The target is a MmoB/DmpM family protein from Streptomyces.

Target sequence: MGTVSGEEQHNAAKMVGPVIRGTDSELAEAIIVAIEEDNQGKTVEVIDRGGYIRIQVEWECRLTRASLESELGSPYPLSQIESVLTAFAGRMKTTEEQLIWCLERRETGDADS

Starting minibinder sequence: HRNYTFTFKKIYLENESKGTRTPVYGLVIRDGDDEEPYLVAAMDGDEEEAKAFLFRLAEEILQ

The predicted pose of the binder on its target:
């Protein structure tokens, strides 16, 4: 009967995250810093294209309400993000406490425990 | 030079707070044998505007 041969090959990381308008530069900067705080240990790429700003993090990008409000110094319900969000890469998961951009929501890779 | 396959279609964003599903335009990007497709989505624009923007965004992301 067939024998399973385990070979693991990992492709280059895929980048996910929001694309936002830079028209409110204070809000745009706060979003960037909050993402940097919420994704520590990862490289956060910020690419300004003049009309929009692309923010990218490998595999999963998180933006918490707590970090964003800390940067702004005022309340910011995350539902208001839609006013500056023009696009995004990955799936977007929304709760009152955070936004997550990710490739797929599957069972975690630690399932072999 | 990459071997990418692009599929433009509607996808749905689920808003947990409102209990609603919002249709947006998406571009699914497959890299040959990749079983986990990459996705980009546009929040604005009609079909033609979204398609043009998403292909441009995909090119920028993929180099």
């Amino acid at each position: 009967m067939g024998t399973v041969s385990g070979e693991e090959q990992h492709n280059a990381a895929k980048m996910v995250g929001p694309v936002i308008r830079g028209t409110d530069s204070e809000l745009a900067e706060a979003i960037i810093v909050a993402i940097e705080e919420d994704n520590q240990g990862k490289t956060v790429e910020v690419i300004d294209r003049g009309g929009y700003i692309r923010i990218q993090v490998e595999w999963e990008c998180r933006l918490t309400r707590a970090s964003l409000e800390s940067e702004l110094g005022s309340p910011y319900p995350l539902s208001q993000i839609e006013s500056v969000l023009t696009a995004f890469a990955g799936r977007m998961k929304t709760t009152e406490e955070q936004l997550i951009w990710c490739l797929e929501r599957r069972e975690t890779g630690d399932a072999d425990s | 030079h990459r071997n990418y396959t692009f599929t433009f279609k509607k996808i749905y964003l689920e808003n947990e707070s409102k209990g609603t599903r919002t249709p947006v335009y998406g571009l699914v990007i497959r890299d040959g044998d990749d079983e986990e497709p990459y996705l980009v989505a546009a929040m604005d624009g009609d079909e033609e505007e979204a398609k043009a923007f998403l292909f441009r965004l995909a090119e920028e992301i993929l180099q």

The structures and binding effects that follow, however plausible, are computed predictions rather than measurements.

## Step 1: Glu60Asp

For binding to the target, Glu60Asp is predicted to be neutral. In the binder's helix, Glu60 forms salt bridges with target Arg49 and Arg54 and a hydrogen bond with target Tyr52. The shorter aspartate gives up the hydrogen bond and the packing against Arg49 but keeps the salt bridges, suggesting that charge matters more than reach. The starting design remains the incumbent.

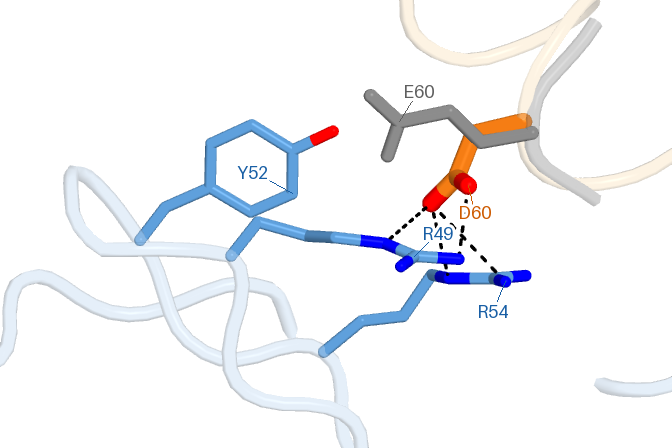
Glu60Asp beside target Arg49, Tyr52 and Arg54, with the old side chain gray, the new one orange and target residues blue. In every panel, a dashed line is a polar contact in that particular model; the description keeps to bonds found in a majority of the models.

## Step 2: Asp44Asn and Glu60Tyr

Given Asp44Asn and Glu60Tyr, the model would expect greatly diminished binding. In a binder loop, Asn44 loses the salt bridge that aspartate makes with target Arg21. Tyr60 lies against target Ile47, Arg49 and Arg54 and hydrogen-bonds to Arg49, but cannot form salt bridges. Removing negative charge opposite arginines is the likely cost, though neither mutation is tested alone. Both are discarded.

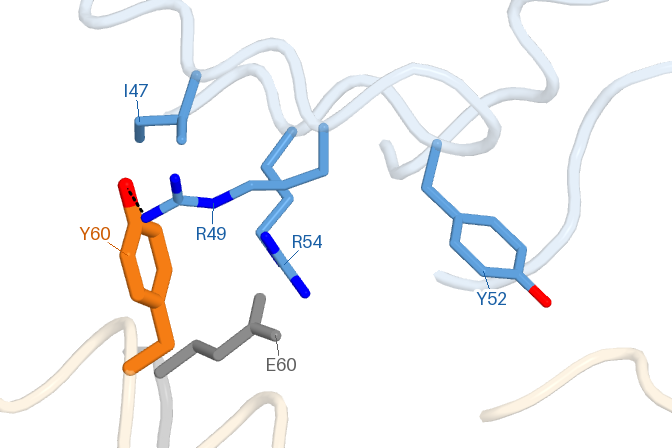
Glu60Tyr with target Ile47, Arg49, Tyr52 and Arg54.

## Step 3: Asn15Asp and Glu16Leu

With Asn15Asp and Glu16Leu, predicted binding goes up. These residues lie where the binder's first strand runs into a loop, and previously made little contact with the target. Now Asp15 rests against target Thr94, while Leu16 forms a backbone hydrogen bond with Thr94 and contacts Thr95. Binder Glu35 also gains a salt bridge with target Arg106. Better backbone pairing may explain the gain, which cannot be assigned to either mutation. The double mutant becomes the incumbent.

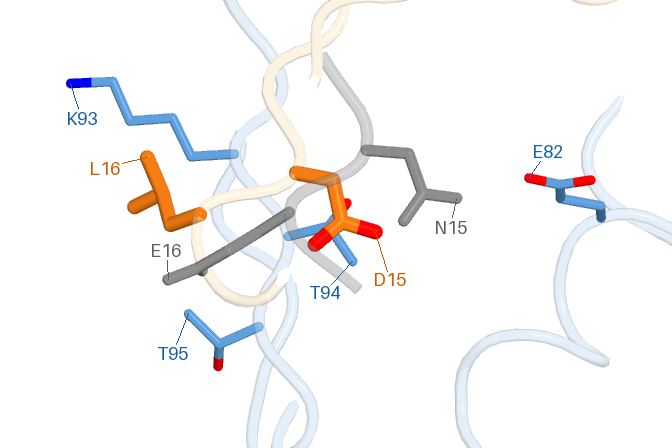
Asn15Asp and Glu16Leu with target Lys93, Thr94 and Thr95.

## Step 4: Ser17Asp

With Ser17Asp, the binder is predicted to hold the target more tightly. In the same loop, aspartate keeps the serine's hydrogen bond to the backbone of target Glu96 and adds contact with Thr95. Nearby, binder Glu14 gains a backbone hydrogen bond to target Thr94, and binder Leu16 settles against target Lys93. A better seated loop seems to outweigh the like charges of Asp17 and Glu96. The mutation joins the incumbent.

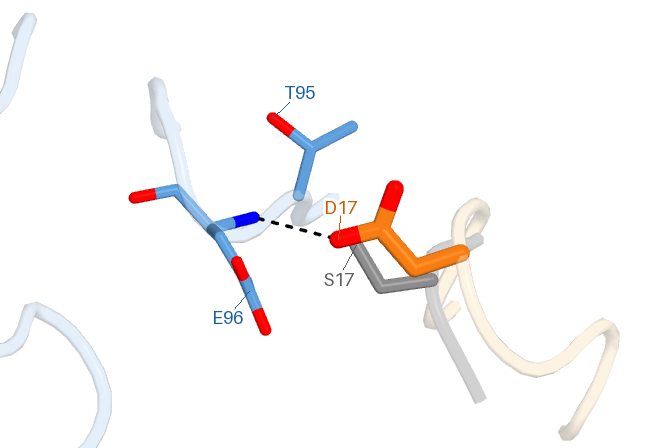
Ser17Asp with target Thr95 and Glu96.

## Step 5: Ala41Phe

For binding to the target, Ala41Phe is predicted to be strongly detrimental. Ala41, in the binder's third strand, pairs its backbone with target Phe88 and rests against that residue. Phenylalanine keeps these contacts and reaches Gly90, but binder Ile13's position, still leucine here, loses touch with target Met92, and binder Glu14 loses its backbone bonds to Met92 and Thr94. The ring probably pushes the first strand away from the target. Alanine stays.

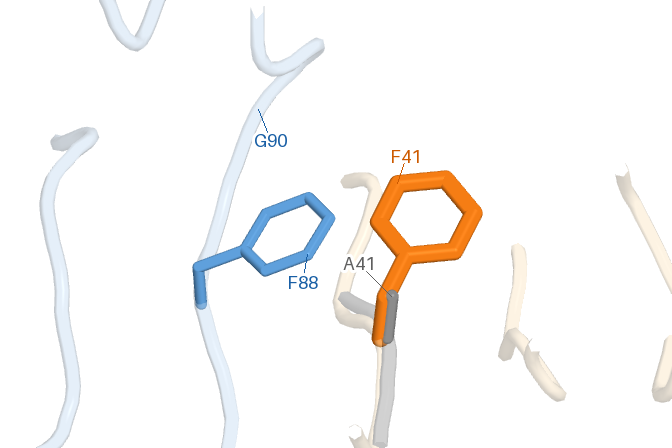
Ala41Phe with target Phe88 and Gly90.

## Step 6: Met43Gln

Given Met43Gln, the model would expect sharply diminished binding. From the loop after the third strand, Met43 lies against target Glu82, Leu85, Thr86 and Phe88 and shares a backbone hydrogen bond with Thr86. Glutamine makes no lasting contact, and binder Glu14, Glu36 and Tyr38 lose interactions too. Although similar in length, a polar amide seems a poor substitute for methionine on this largely hydrophobic patch. The incumbent stands.

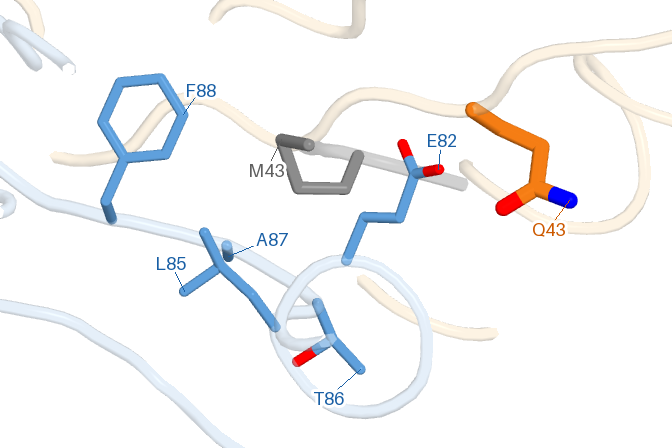
Met43Gln with target Glu82, Leu85, Thr86 and Phe88.

## Step 7: Leu13Ile

On making Leu13Ile, predicted binding goes up. Both side chains reach from the binder's first strand to target Phe88 and Met92, so the contacts do not explain the gain. Isoleucine branches at its beta carbon and generally favors strands, which may steady this segment. The mutation is carried into the incumbent.

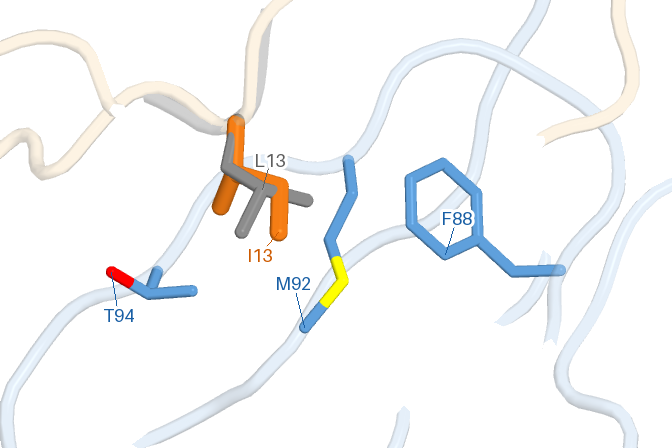
Leu13Ile with target Phe88, Met92 and Thr94.

## Step 8: Glu60Asp

With Glu60Asp, now tried in the updated incumbent, the binder appears in the model to bind just as tightly. Aspartate preserves the salt bridges to target Arg49 and Arg54, this time keeps the hydrogen bond to Tyr52, and also lies against Arg49. Either acid seems to satisfy this basic patch. Glu60 is retained.

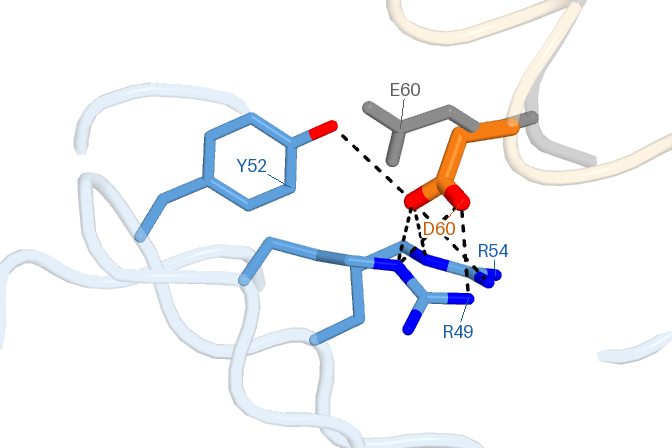
Glu60Asp with target Arg49, Tyr52 and Arg54.

## Step 9: Asp34Glu

For binding to the target, Asp34Glu is expected to be neutral. Either residue forms a salt bridge from the loop before the binder's third strand to target Lys14, whose flexible side chain can presumably accommodate both lengths. Binder Tyr38 gains contact with target Ala89, without evident benefit. The incumbent keeps Asp34.

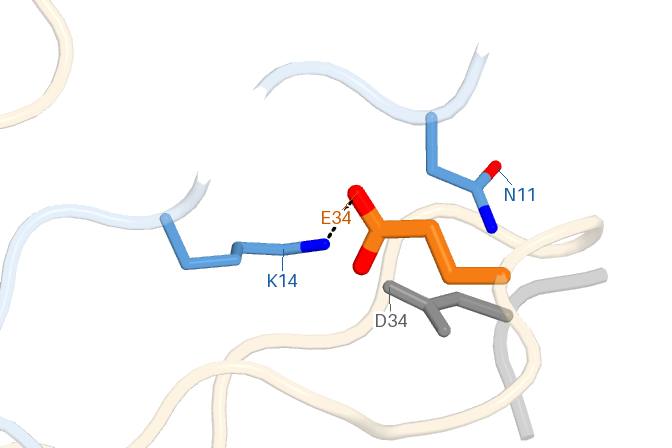
Asp34Glu with target Asn11 and Lys14.

## Step 10: Leu39Met and Val40Trp

Given Leu39Met and Val40Trp, the model would expect diminished binding. Both sit in the binder's third strand. Met39 keeps the backbone bond to target Gly90 and the packing against Gly90 and Arg91, but loses Leu103. Trp40 adds target Phe88 to the valine's contact with Ala89, while binder Tyr38 stops packing against target Met15. Either lost packing or added bulk could be responsible, and neither mutation is kept.

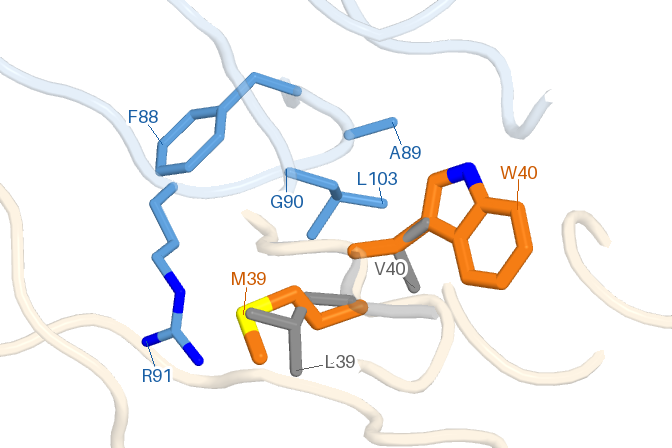
Leu39Met and Val40Trp with target Phe88, Ala89, Gly90, Arg91 and Leu103.

## Step 11: Ala41Glu

With Ala41Glu, predicted binding goes down. Glutamate retains the backbone bond and packing with target Phe88, so no lost contact accounts for the decline. It does put a charge beside an aromatic ring, with no salt bridge to compensate. Together with the phenylalanine result, this suggests that binder position 41 suits a small, nonpolar residue. Alanine remains.

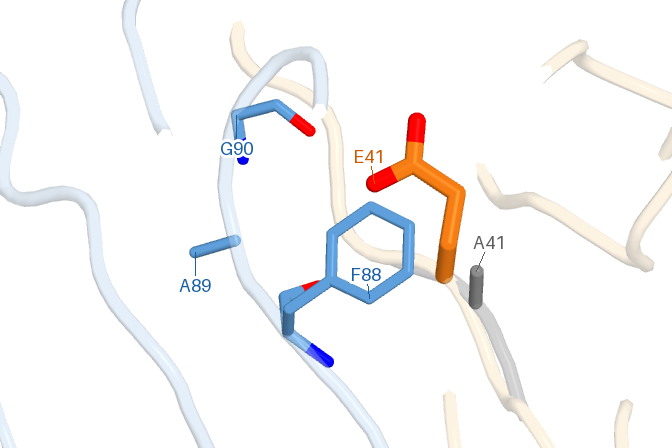
Ala41Glu with target Phe88, Ala89 and Gly90.

## Step 12: Glu35Asp

With Glu35Asp, the binder is expected to bind the target about as tightly as before. In the incumbent, this loop glutamate only grazes target Arg106, and the shorter aspartate has no stable partner. The salt bridge seen in step 3 thus appears dispensable. The incumbent is unchanged.

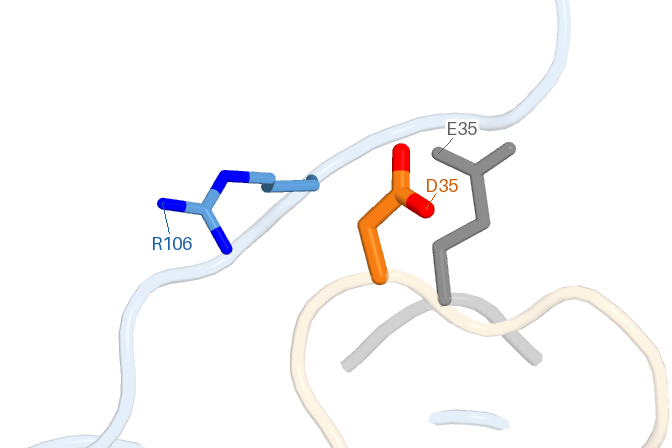
Glu35Asp with target Arg106.

## Step 13: Ile61Val

For binding to the target, Ile61Val is computed to be neutral. Near the end of the binder's helix, either side chain merely brushes target Arg54, so there is probably little to lose by trimming it. New contacts elsewhere, from binder Val24 to target Phe88 and binder Asp44 to target Thr86, bring no clear advantage. Ile61 stays.

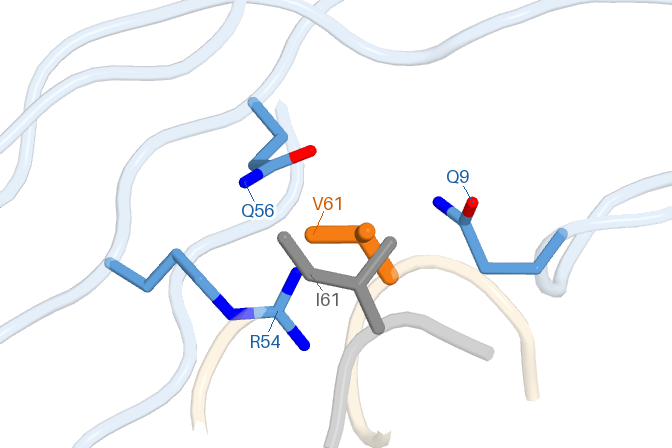
Ile61Val with target Gln9, Arg54 and Gln56.

## Step 14: Glu36His and Glu60Trp

Given Glu36His and Glu60Trp, the model would expect much weaker binding. Binder Glu36, a loop residue, hydrogen-bonds with target Lys14 and Glu104 and lies against Leu103, Glu104 and Arg106; histidine keeps only Leu103, which binder Leu39 no longer touches. Trp60 covers target Arg49, Tyr52 and Arg54 but forfeits the salt bridges and hydrogen bond. As in step 2, an aromatic residue at position 60 accompanies a large loss, though its share is unknown. Both mutations are dropped.

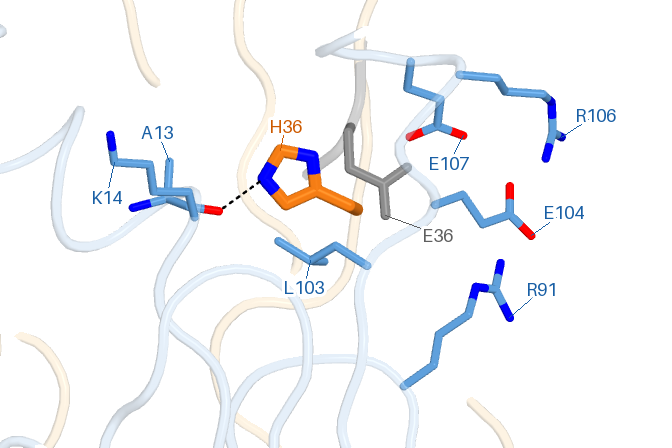
Glu36His with target Lys14, Leu103, Glu104 and Arg106.

## Step 15: Asp15Pro and Leu16Ile

On making Asp15Pro and Leu16Ile, predicted binding goes down steeply. Binder residue 15 still only skims target Thr94, but residue 16 leaves Lys93, Thr94 and Thr95 for a surface that includes Ser79, Ile81, Glu82 and Met92. Binder Glu14 loses its backbone bonds to target Met92 and Thr94, Ile13 loses Met92, and Asp17 approaches the like-charged target Glu82. Proline, which restricts the backbone and lacks an amide hydrogen, could disrupt the strand pairing, but isoleucine may contribute. The incumbent stands.

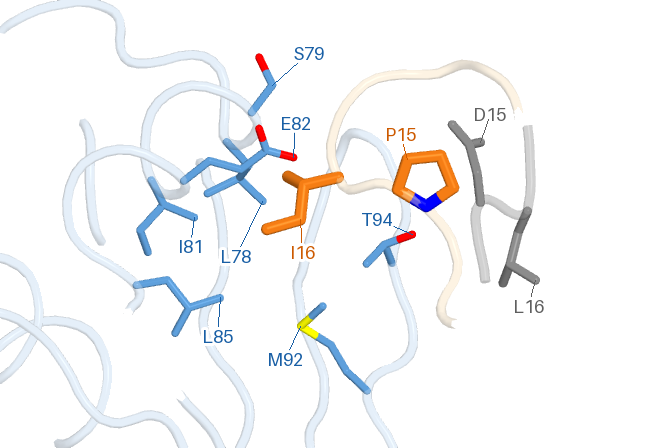
Asp15Pro and Leu16Ile, with the old binder laid onto the new pose, near target Ser79, Ile81, Glu82, Met92 and Thr94.

## Step 16: Met43Phe

With Met43Phe, the binder appears in the model to bind less tightly. Phenylalanine keeps the packing against target Leu85, Thr86 and Phe88 and the backbone bond to Thr86, leaving no obvious cause among the contacts. The penalty is smaller than for glutamine, which suggests that the site wants a hydrophobic residue and fits a flexible chain better than a rigid ring. Met43 is kept.

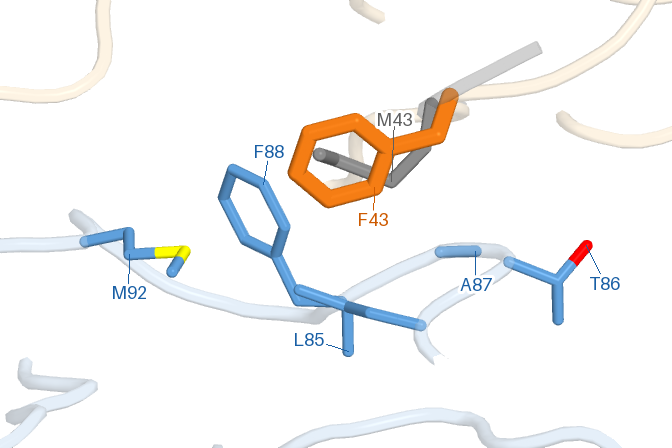
Met43Phe with target Leu85, Thr86 and Phe88.

## Step 17: Glu36Asp

For binding to the target, Glu36Asp is predicted to be neutral. Aspartate keeps the backbone hydrogen bond to target Lys14 but withdraws from Leu103, Glu104 and Arg106. Those contacts may be worth little, or their loss may be offset by relief from the negative charge of Glu104. The incumbent retains Glu36.

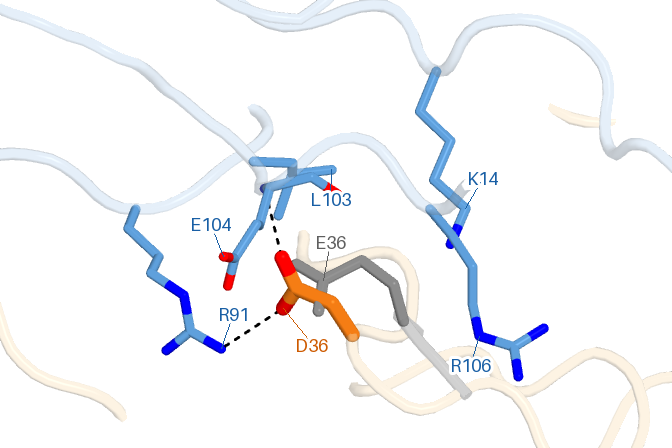
Glu36Asp with target Lys14, Leu103, Glu104 and Arg106.

## Step 18: Leu16Gln

Given Leu16Gln, the model would expect essentially unaltered binding. Glutamine loses contact with target Thr95 but preserves the packing against Lys93 and the backbone bond to Thr94. Binder position 16 therefore seems to depend more on backbone placement than on a hydrophobic side chain. Leucine stays.

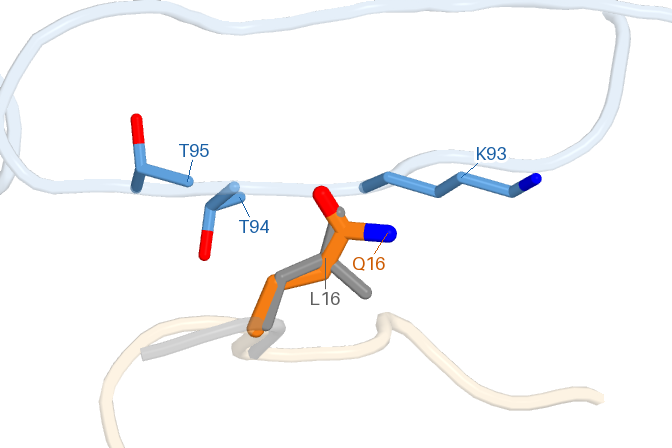
Leu16Gln with target Lys93, Thr94 and Thr95.

## Step 19: Pro37Leu

With Pro37Leu, predicted binding goes down. Both residues make only glancing contact with the target, around Lys14 and Leu103, but their neighbors in the binder's loop are affected. Asp34 loses its salt bridge to target Lys14, and Glu36 loses its backbone bond to Lys14 and its packing against Leu103. Proline probably holds the loop in shape for these interactions, and it is retained.

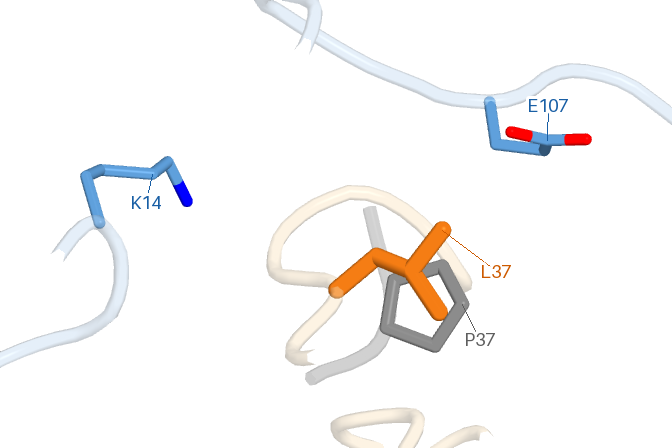
Pro37Leu with target Lys14 and Glu107.

## The resulting design

The best design is the incumbent from step 7, carrying Leu13Ile, Asn15Asp, Glu16Leu and Ser17Asp. It is predicted to bind far better than the starting design, and its interface is modelled with confidence.

Final sequence: HRNYTFTFKKIYIEDLDKGTRTPVYGLVIRDGDDEEPYLVAAMDGDEEEAKAFLFRLAEEILQ

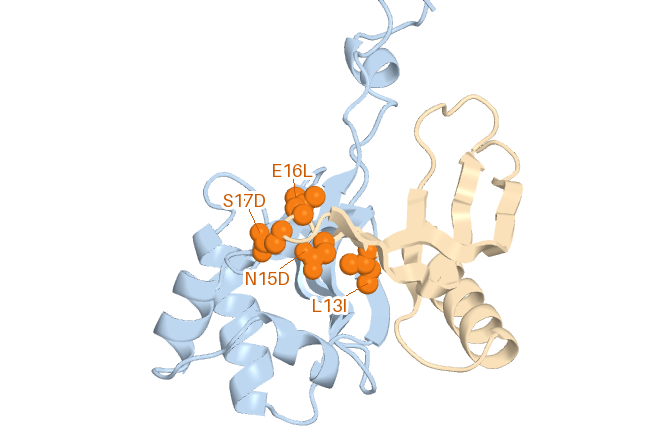
The final complex, with the target pale blue, the binder pale orange and side chains that differ from the start as orange spheres.

## What the target wants

The predictions favor a binder that pairs its backbone with the target from Thr86 to Thr94. Binder residues 39, 41 and 43 bond to target Gly90, Phe88 and Thr86, while residues 14 and 16 continue the pairing along Met92 and Thr94. All the adopted mutations lie in or beside this latter segment, where isoleucine is preferred to leucine at 13, aspartate to serine at 17, and either leucine or glutamine serves at 16.

Around target Phe88, the predictions favor nonpolar side chains of the right size: Ile13, a small Ala41 and a flexible Met43. Binder Tyr38, Phe53 and Leu57 supply further packing, though they are never varied. Acids at binder positions 34, 44 and 60 meet target Lys14, Arg21 and the Arg49 and Arg54 pair, with either length tolerated at 34 and 60. Pro37 appears to organize its loop, while positions 35, 36 and 61 accept conservative changes.

The changes to avoid, on these predictions, are bulk or charge at 41, a polar amide or aromatic ring at 43, and loss of Pro37. Aromatics at 60, asparagine at 44, histidine at 36, proline at 15 with isoleucine at 16, and methionine at 39 with tryptophan at 40 are also suspect, although each is seen only in a double mutant.